Mutating a minibinder against peptide deformylase

The target was bacterial peptide deformylase.

Target sequence: MAVLPVLVYPDKRLKIPSVPLEQNEPGWEQMLSGLIDTFERAPGCVGISAPQVGWHKRVIVVDASRSSRVSPDSVNHGMMVCINPEIVCTSGKLRFREGCLSVPDFTGNVYRSKKITVRYLDRSFNEQVIETQGFEAVIFQHEIDHLDGILFLDRVRSLKRDVFKRQTYLPPSE

Starting binder sequence: MTFEELMDMMDEDPDVSNLSEEEKQEHLSMAMEAGDIMEEVVAELGNDPEKLEKYLEENPKAREYMKENYPDLL

Predicted starting complex, target first:
């Protein structure tokens, strides 16, 4: 399937909670293929959720390795497709500068759990449970929020102090 | 309008969860304007450390903004 259009804030469809994907739903493989194509076409994109392309199913794609910001000590599971993901355990806290394909004009400082345990179904609908932390954990929490109609703009502590115009003057630090 | 005047106009403490979508968009419009002003400051002063430091001594909120967004210039 070809690249899908990405919904952009303040599109109200971004606020619609997504429902679980069932294995017998017709056409889900084609929609997943389109989501992945959209993700791969976005340079440096480390995560995307199905509702961002108007597919209101609980599906996310995560790949922390696509960012030059990955430190040697970062947990990194490579590219993951997660169906019906649930965060079942959290600990710790960190502050991170987040951006989003659906919020092209801004970045924001958000506090997330440092460590999480995620239960999900892989592309074959087999149950997986992983622990992750740091940058990859931030990506998971960001993408799962999309499934609940929550943007990072909804998570900042202060729009005045924690939201910034996305910069175009600095080349990527990679 | 100066960066300091713009930052003084923004609400200090509303909990984001209590803001309407319209109120959020108003704040985001101001965040965009703040970014526009700082891009001009960086374009004019970013290659002149002495002038930039003088500007930031006179504009403490701009200094805090630069710590978050232009740390390589400090």
């Amino acid at each position: 399937m070809a690249v899908l259009p990405v919904l952009v804030y303040p599109d109200k469809r971004l606020k619609i909670p997504s429902v679980p994907l069932e294995q017998n739903e017709p056409g889900w493989e084609q929609m997943l293929s389109g989501l992945i194509d959209t993700f791969e076409r976005a340079p440096g994109c480390v995560g995307i959720s199905a509702p961002q392309v108007g597919w209101h199913k609980r599906v996310i794609v995560v790949d922390a390795s696509r960012s030059s910001r990955v430190s040697p000590d970062s947990v990194n599971h490579g590219m993951m497709v997660c169906i019906n993901p649930e965060i079942v355990c959290t600990s710790g806290k960190l502050r991170f500068r987040e951006g989003c394909l659906s919020v092209p004009d801004f970045t924001g400082n958000v506090y997330r759990s440092k460590k999480i345990t995620v239960r999900y179904l892989d592309r074959s609908f087999n149950e997986q449970v992983i622990e992750t932390q740091g940058f990859e954990a931030v990506i998971f929490q960001h993408e799962i929020d999309h499934l609940d109609g929550i943007l990072f703009l909804d998570r900042v502590r202060s729009l005045k102090r924690d939201v910034f115009k996305r910069q175009t003057y600095l080349p990527p630090s990679e | 309008m100066t960066f300091e005047e713009l930052m003084d106009m923004m609400d200090e403490d509303p909990d984001v969860s209590n803001l309407s979508e319209e109120e959020k968009q108003e704040h985001l419009s101001m965040a965009m304007e703040a970014g526009d002003i700082m891009e001009e400051v960086v374009a004019e002063l970013g290659n002149d450390p002495e002038k930039l430091e003088k500007y930031l001594e006179e504009n403490p909120k701009a200094r805090e903004y630069m710590k978050e967004n232009y740390p390589d210039l400090l």

Every structure and outcome described here was predicted by a model, and none was measured in an experiment.

The first design carried E21T, D36Y and L73Q, which were predicted to weaken binding greatly. In the starting binder, E21 hydrogen-bonded to target Y9, D36 formed a salt bridge with target K165, and L73 had no lasting contact. The variant could not be placed reliably, so blaming the loss of those bonds was only an inference. The start remained the incumbent, the best design so far and the parent of the next.

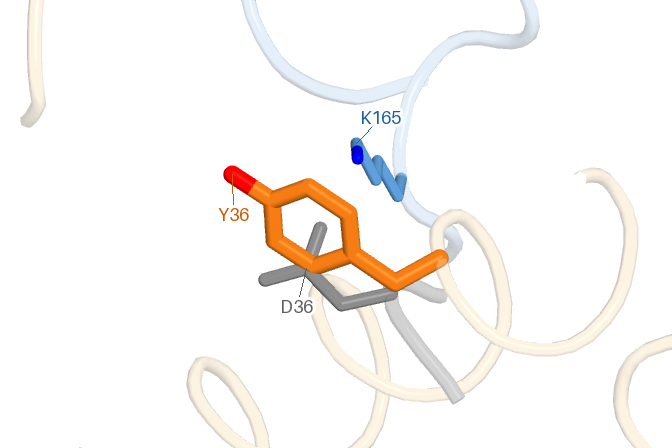
D36Y laid onto the earlier pose near target K165, with the old side chain gray, the new one orange and the target blue. Only one of the repeated predictions is pictured each time, with dashes for its possible hydrogen bonds; the discussion ignores those that don't recur across predictions.

Against the incumbent, the N69H and Y70E variant lost on predicted affinity. Binder N69 had hydrogen-bonded to target R97 and Q167 and rested on F164, while binder Y70 lay against Q167. The binder shifted, and the replacements only grazed target Y169 and L170, probably too little to compensate.

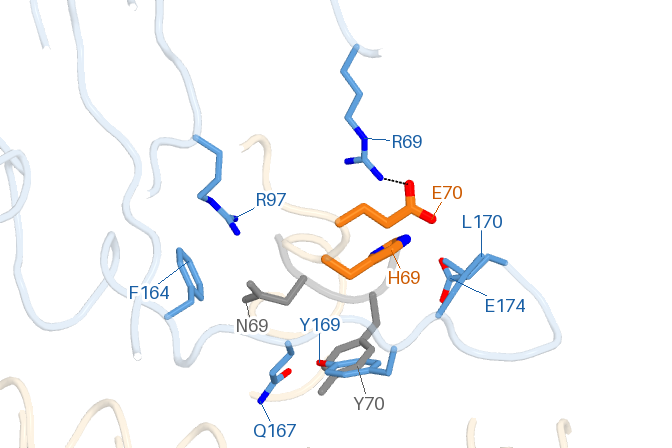
N69H and Y70E, with target residues including R97, F164, Q167, Y169 and L170.

The L28W and A31F form was expected to grip the target far less tightly. Binder L28 had nestled among target Y9, F106 and L153, with binder A31 just reaching the surface. Large aromatic rings may have overfilled this hydrophobic patch, though no dependable pose emerged to show it.

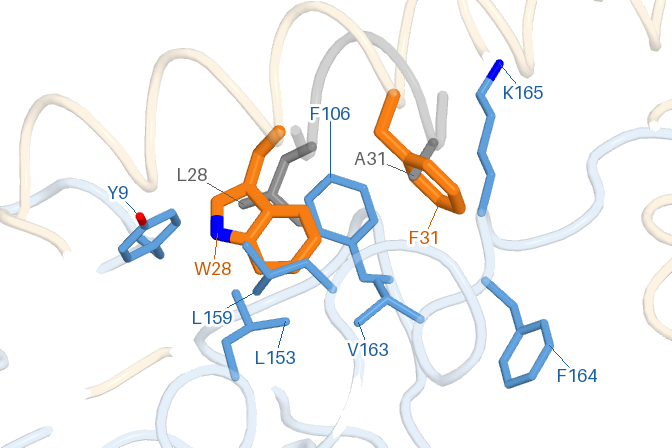
L28W and A31F, with target residues including Y9, F106 and L153.

With A31F and E39D, the binder's computed affinity fell sharply. F31 pressed against target L159 and K160, while the shorter D39 lost the salt bridge to target K165. The pose moved, separating binder Y65 from target F164 and binder E68 from target R95. The new ring may have acted as a wedge, but its effect was not isolated.

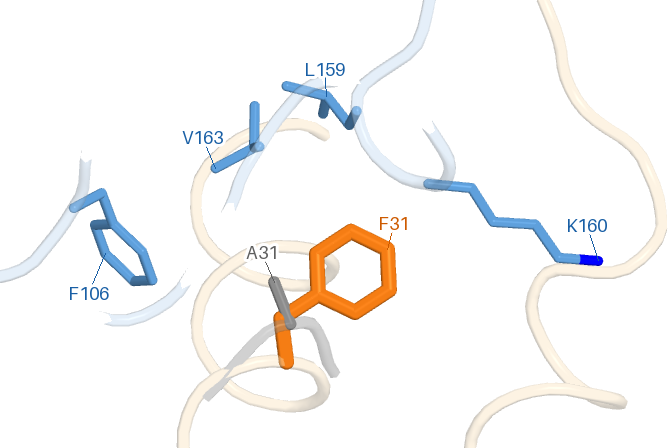
A31F with target F106, L159, K160 and V163.

When E21I, Y65E and N69K were applied, modelled binding weakened greatly, and no trustworthy pose remained. Binder Y65 and N69 had both leaned on target F164. The side chains that hydrogen-bonded to target Y9 and R97 were also gone, and the new lysine may have been repelled by that arginine.

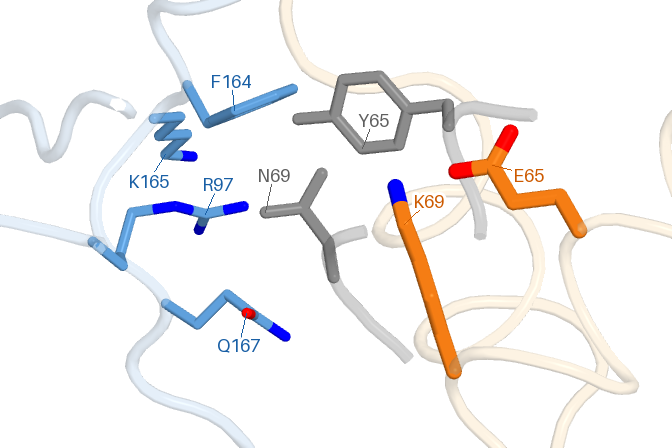
N69K and Y65E laid onto the earlier pose, with target R97, F164, K165 and Q167.

With P14V and V16P, the binder was predicted to bind better. P14 had only brushed target R157, whereas V14 lay against target L159 and made a backbone-to-backbone hydrogen bond with it. Valine has the backbone NH that proline lacks, which may explain the bond. Binder P16 kept the contact V16 had with target D154 and added V156 and L159. Although binder E12 lost its salt bridge to target R161, this design became the incumbent.

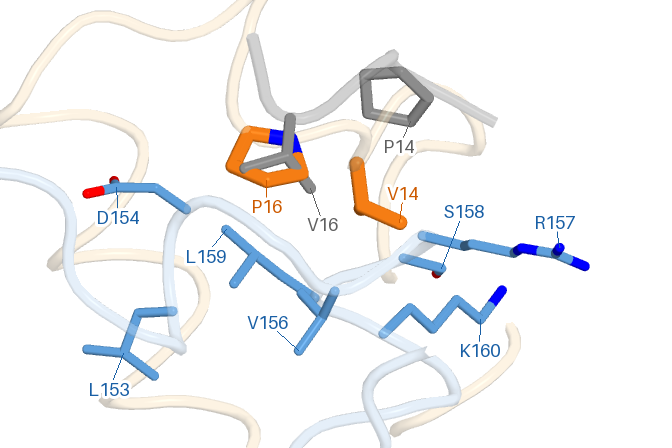
V16P and P14V, with target residues including D154, V156, R157 and L159.

M10I, K24R and A31G in the binder were predicted to weaken binding severely. I10 still touched target K160. R24 kept the salt bridge to target D154 but left L159 for Y9 and the L153 backbone, and binder P16 slipped off D154. G31 lost alanine's light contacts and may also have loosened its helix.

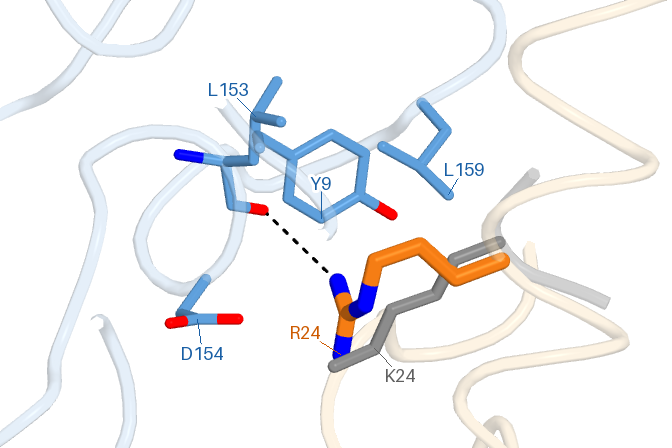
K24R with target Y9, L153, D154 and L159.

Against the incumbent, the E4D, M7F and E12D variant won on predicted affinity. Binder position 4 stayed clear of the target. F7, in the first helix, kept methionine's contacts with target K160 and also lay against R161, while D12 formed salt bridges with both, where E12 had reached only K160. Fuller engagement of this basic loop plausibly helped, though no single mutation could be credited. All three were carried forward.

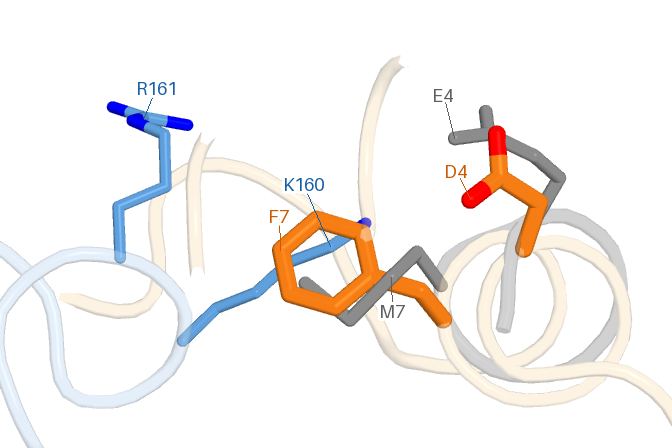
M7F and E4D with target K160 and R161.

The K24A and Y65E form was expected to hold the target much less tightly. Alanine gave up the salt bridge to target D154 and most contact with L159. Binder E65 still touched target F164, but neither it nor binder N69 hydrogen-bonded to the target K165 backbone as before. Either site could have accounted for the drop.

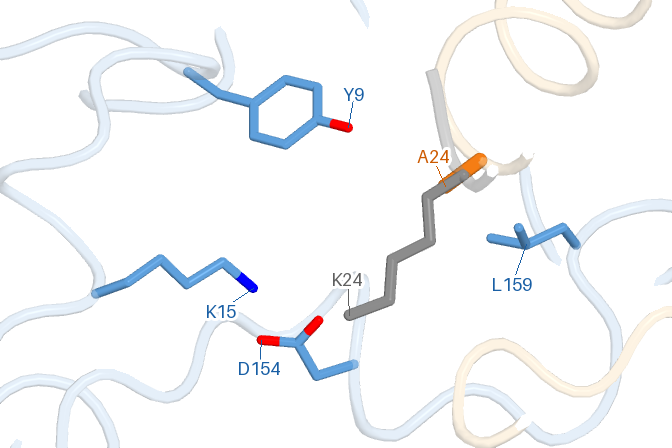
K24A with target Y9, K15, D154 and L159.

When the binder carried F7E, D11W and Q25M, its computed affinity fell. E7 traded packing against target R161 for a salt bridge with K160. W11 remained peripheral, and M25 lay on target Y9 and P10 as glutamine had. Binder Y65 and N69 again lost their bonds to the target K165 backbone, which may have contributed.

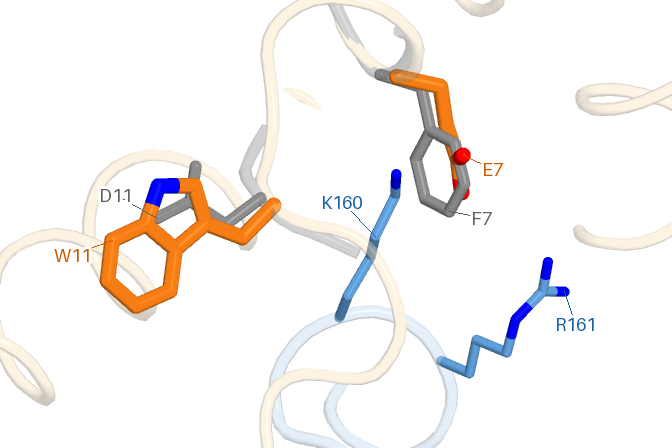
F7E and D11W with target K160 and R161.

Applying L19Y and Y70I weakened modelled binding. Y19 lost leucine's faint contact with target L159, and I70 sat against target Y169 instead of Q167. The bonds to the target K165 backbone also disappeared, perhaps because the change at binder position 70 disturbed the adjoining helix.

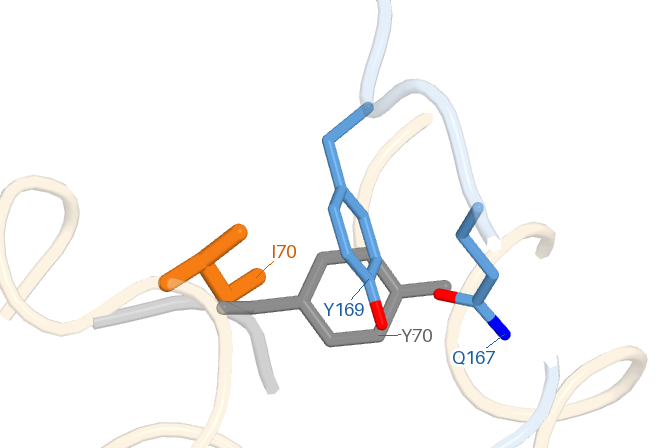
Y70I with target Q167 and Y169.

With D15T, Q25T and Y65F, the binder was predicted to bind worse. Position 15 still only skimmed target R157, while the shorter T25 largely withdrew from target Y9 and P10. F65 stayed on target F164 but lacked the hydroxyl that had bonded to the K165 backbone, suggesting that tyrosine supplied more than a ring.

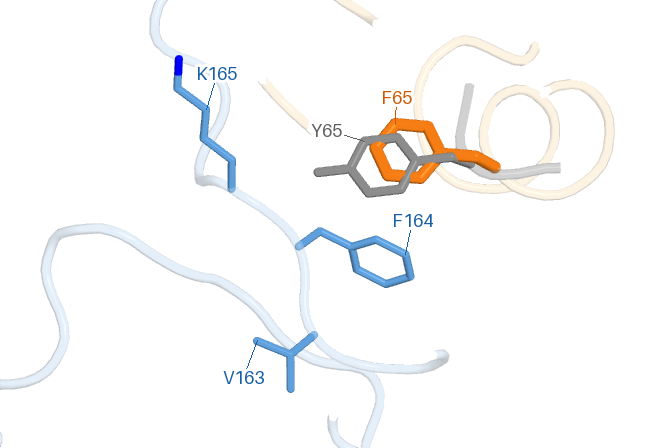
Y65F with target V163, F164 and K165.

F7Y, M10Y and E39D in the binder were expected to weaken binding. Both tyrosines held target K160, and Y7 added a hydrogen bond to its backbone, but target R161 lost its contacts with binder positions 7 and 12. D39 retained the salt bridge to target K165 without glutamate's packing. These losses apparently outweighed the new bond.

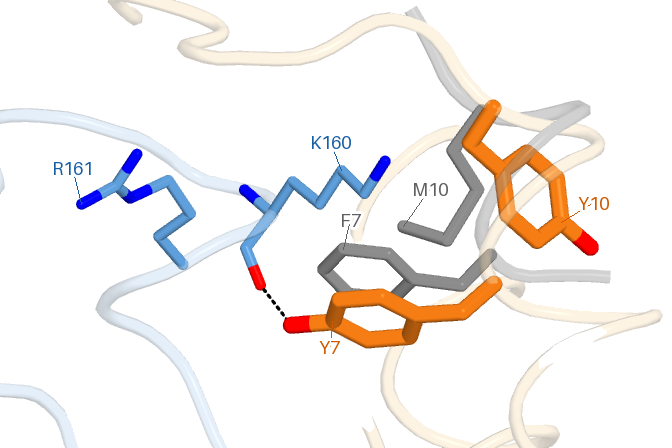
F7Y and M10Y with target K160 and R161.

Against the incumbent, the F7S and E68Y variant lost heavily on predicted affinity. Binder E68 had formed salt bridges with R95 and R97 and a hydrogen bond with N109, all on target strands. The uncharged tyrosine kept only the contact with target F164. Binder S7 retained its backbone bond to target K160 but none of the ring's packing, so both mutations may have been costly.

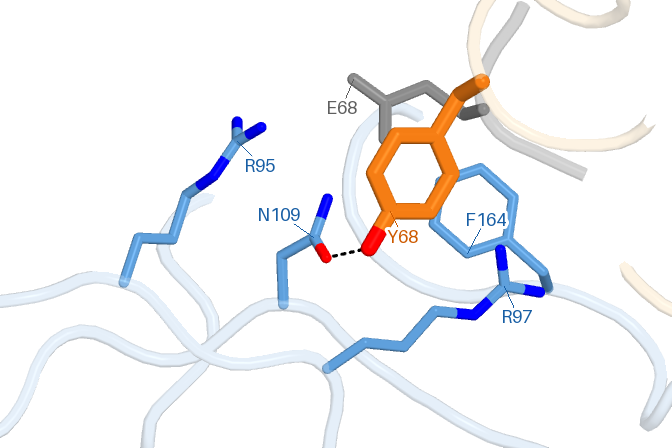
E68Y with target R95, R97, N109 and F164.

The D15N, P16Y and L19K form was modelled as gripping far less tightly. Binder positions 15 and 19 lost their marginal contacts, and Y16 touched target L159 but no longer D154 or V156. Neighbouring binder V14 lost its backbone bond and packing with L159, suggesting that the loop's shape mattered.

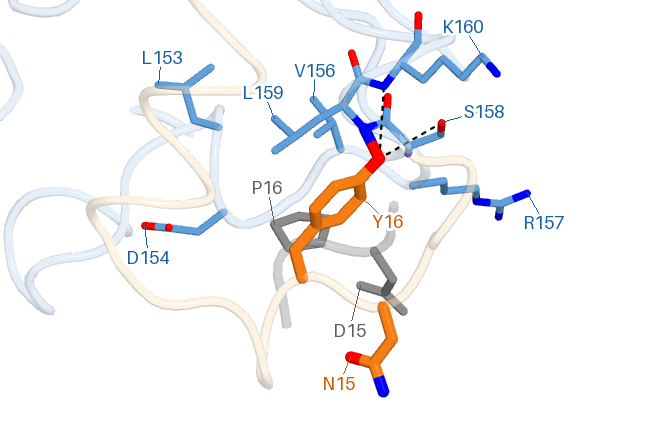
P16Y and D15N, with target residues including D154, V156, R157 and L159.

With D12E, Q25L and E39R, the binder's expected affinity fell. E12 preserved the salt bridges to target K160 and R161, and L25 still lay on target Y9 and P10. R39 reached target Y169 but put a positive charge beside K165, where a salt bridge had been. Repulsion was a plausible cause, along with lost bonds to that lysine's backbone.

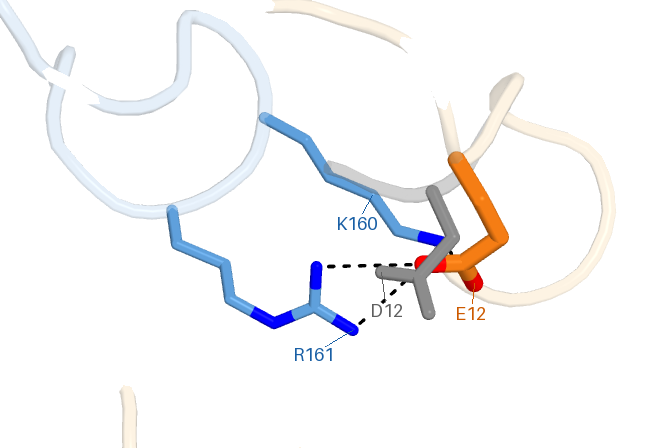
D12E with target K160 and R161.

When H27D and N69L were applied, predicted binding weakened greatly. D27 still lay against target L159 and K160 but lacked histidine's hydrogen bonds to their backbone. L69 likewise stayed on target F164 without asparagine's side-chain bonds to R97 and K165. Binder F7 and M10 also lost their backbone bonds to target K160. A new salt bridge from binder D11 to target R161 apparently could not compensate.

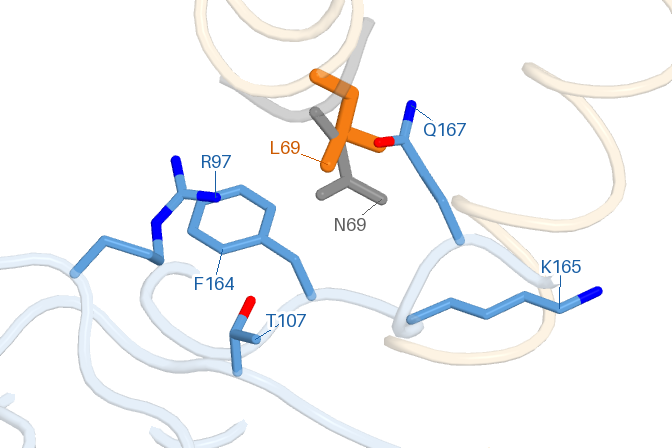
N69L with target R97, T107, F164, K165 and Q167.

With F7E and E39D, the binder was predicted to bind worse. E7 again gained a salt bridge to target K160 while leaving R161, and D39 paired with target K165 without lying along it. The bonds to the K165 backbone vanished too. Matching charge alone seemed insufficient.

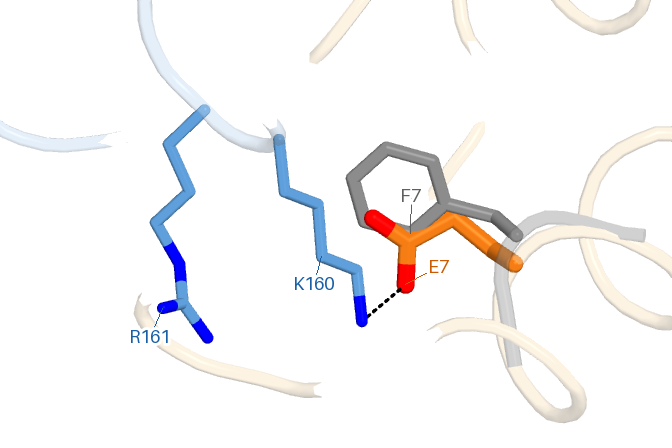
F7E with target K160 and R161.

The best design overall carried E4D, M7F, E12D, P14V and V16P, and was predicted to bind far better than the start.

Final binder sequence: MTFDELFDMMDDDVDPSNLSEEEKQEHLSMAMEAGDIMEEVVAELGNDPEKLEKYLEENPKAREYMKENYPDLL

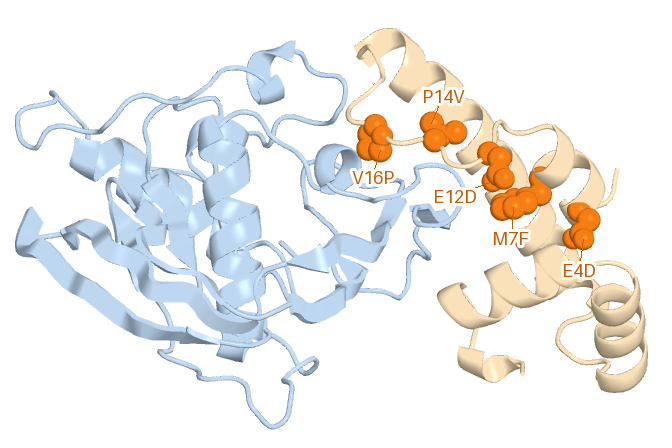
The final complex, with the target pale blue, the binder pale orange and the side chains that differ from the start as orange spheres.

Because mutations always came in groups, preferences at single positions remained inferences. The predictions favored a binder that wrapped the target's D154 to R161 stretch, using phenylalanine at binder position 7, an acid at 12, valine and proline at 14 and 16, lysine at 24 and a hydrogen-bonding histidine at 27. Around target Y9, F106 and L153, they favored moderate bulk, with binder Q25, L28 and M32 beside a small A31. Target K165 was best served by acids at binder positions 36 and 39, with the longer glutamate at 39. On the binder's fourth helix, E68 complemented target R95 and R97, while Y65 and N69 combined packing against target F164 with bonds to the K165 backbone.

The predictions went against designs with large rings at binder positions 16, 28 or 31, a positive charge facing target K165 or R97, a lost charge at binder position 24 or 68, or side chains at 27, 65 and 69 that kept the packing but gave up the hydrogen bonds.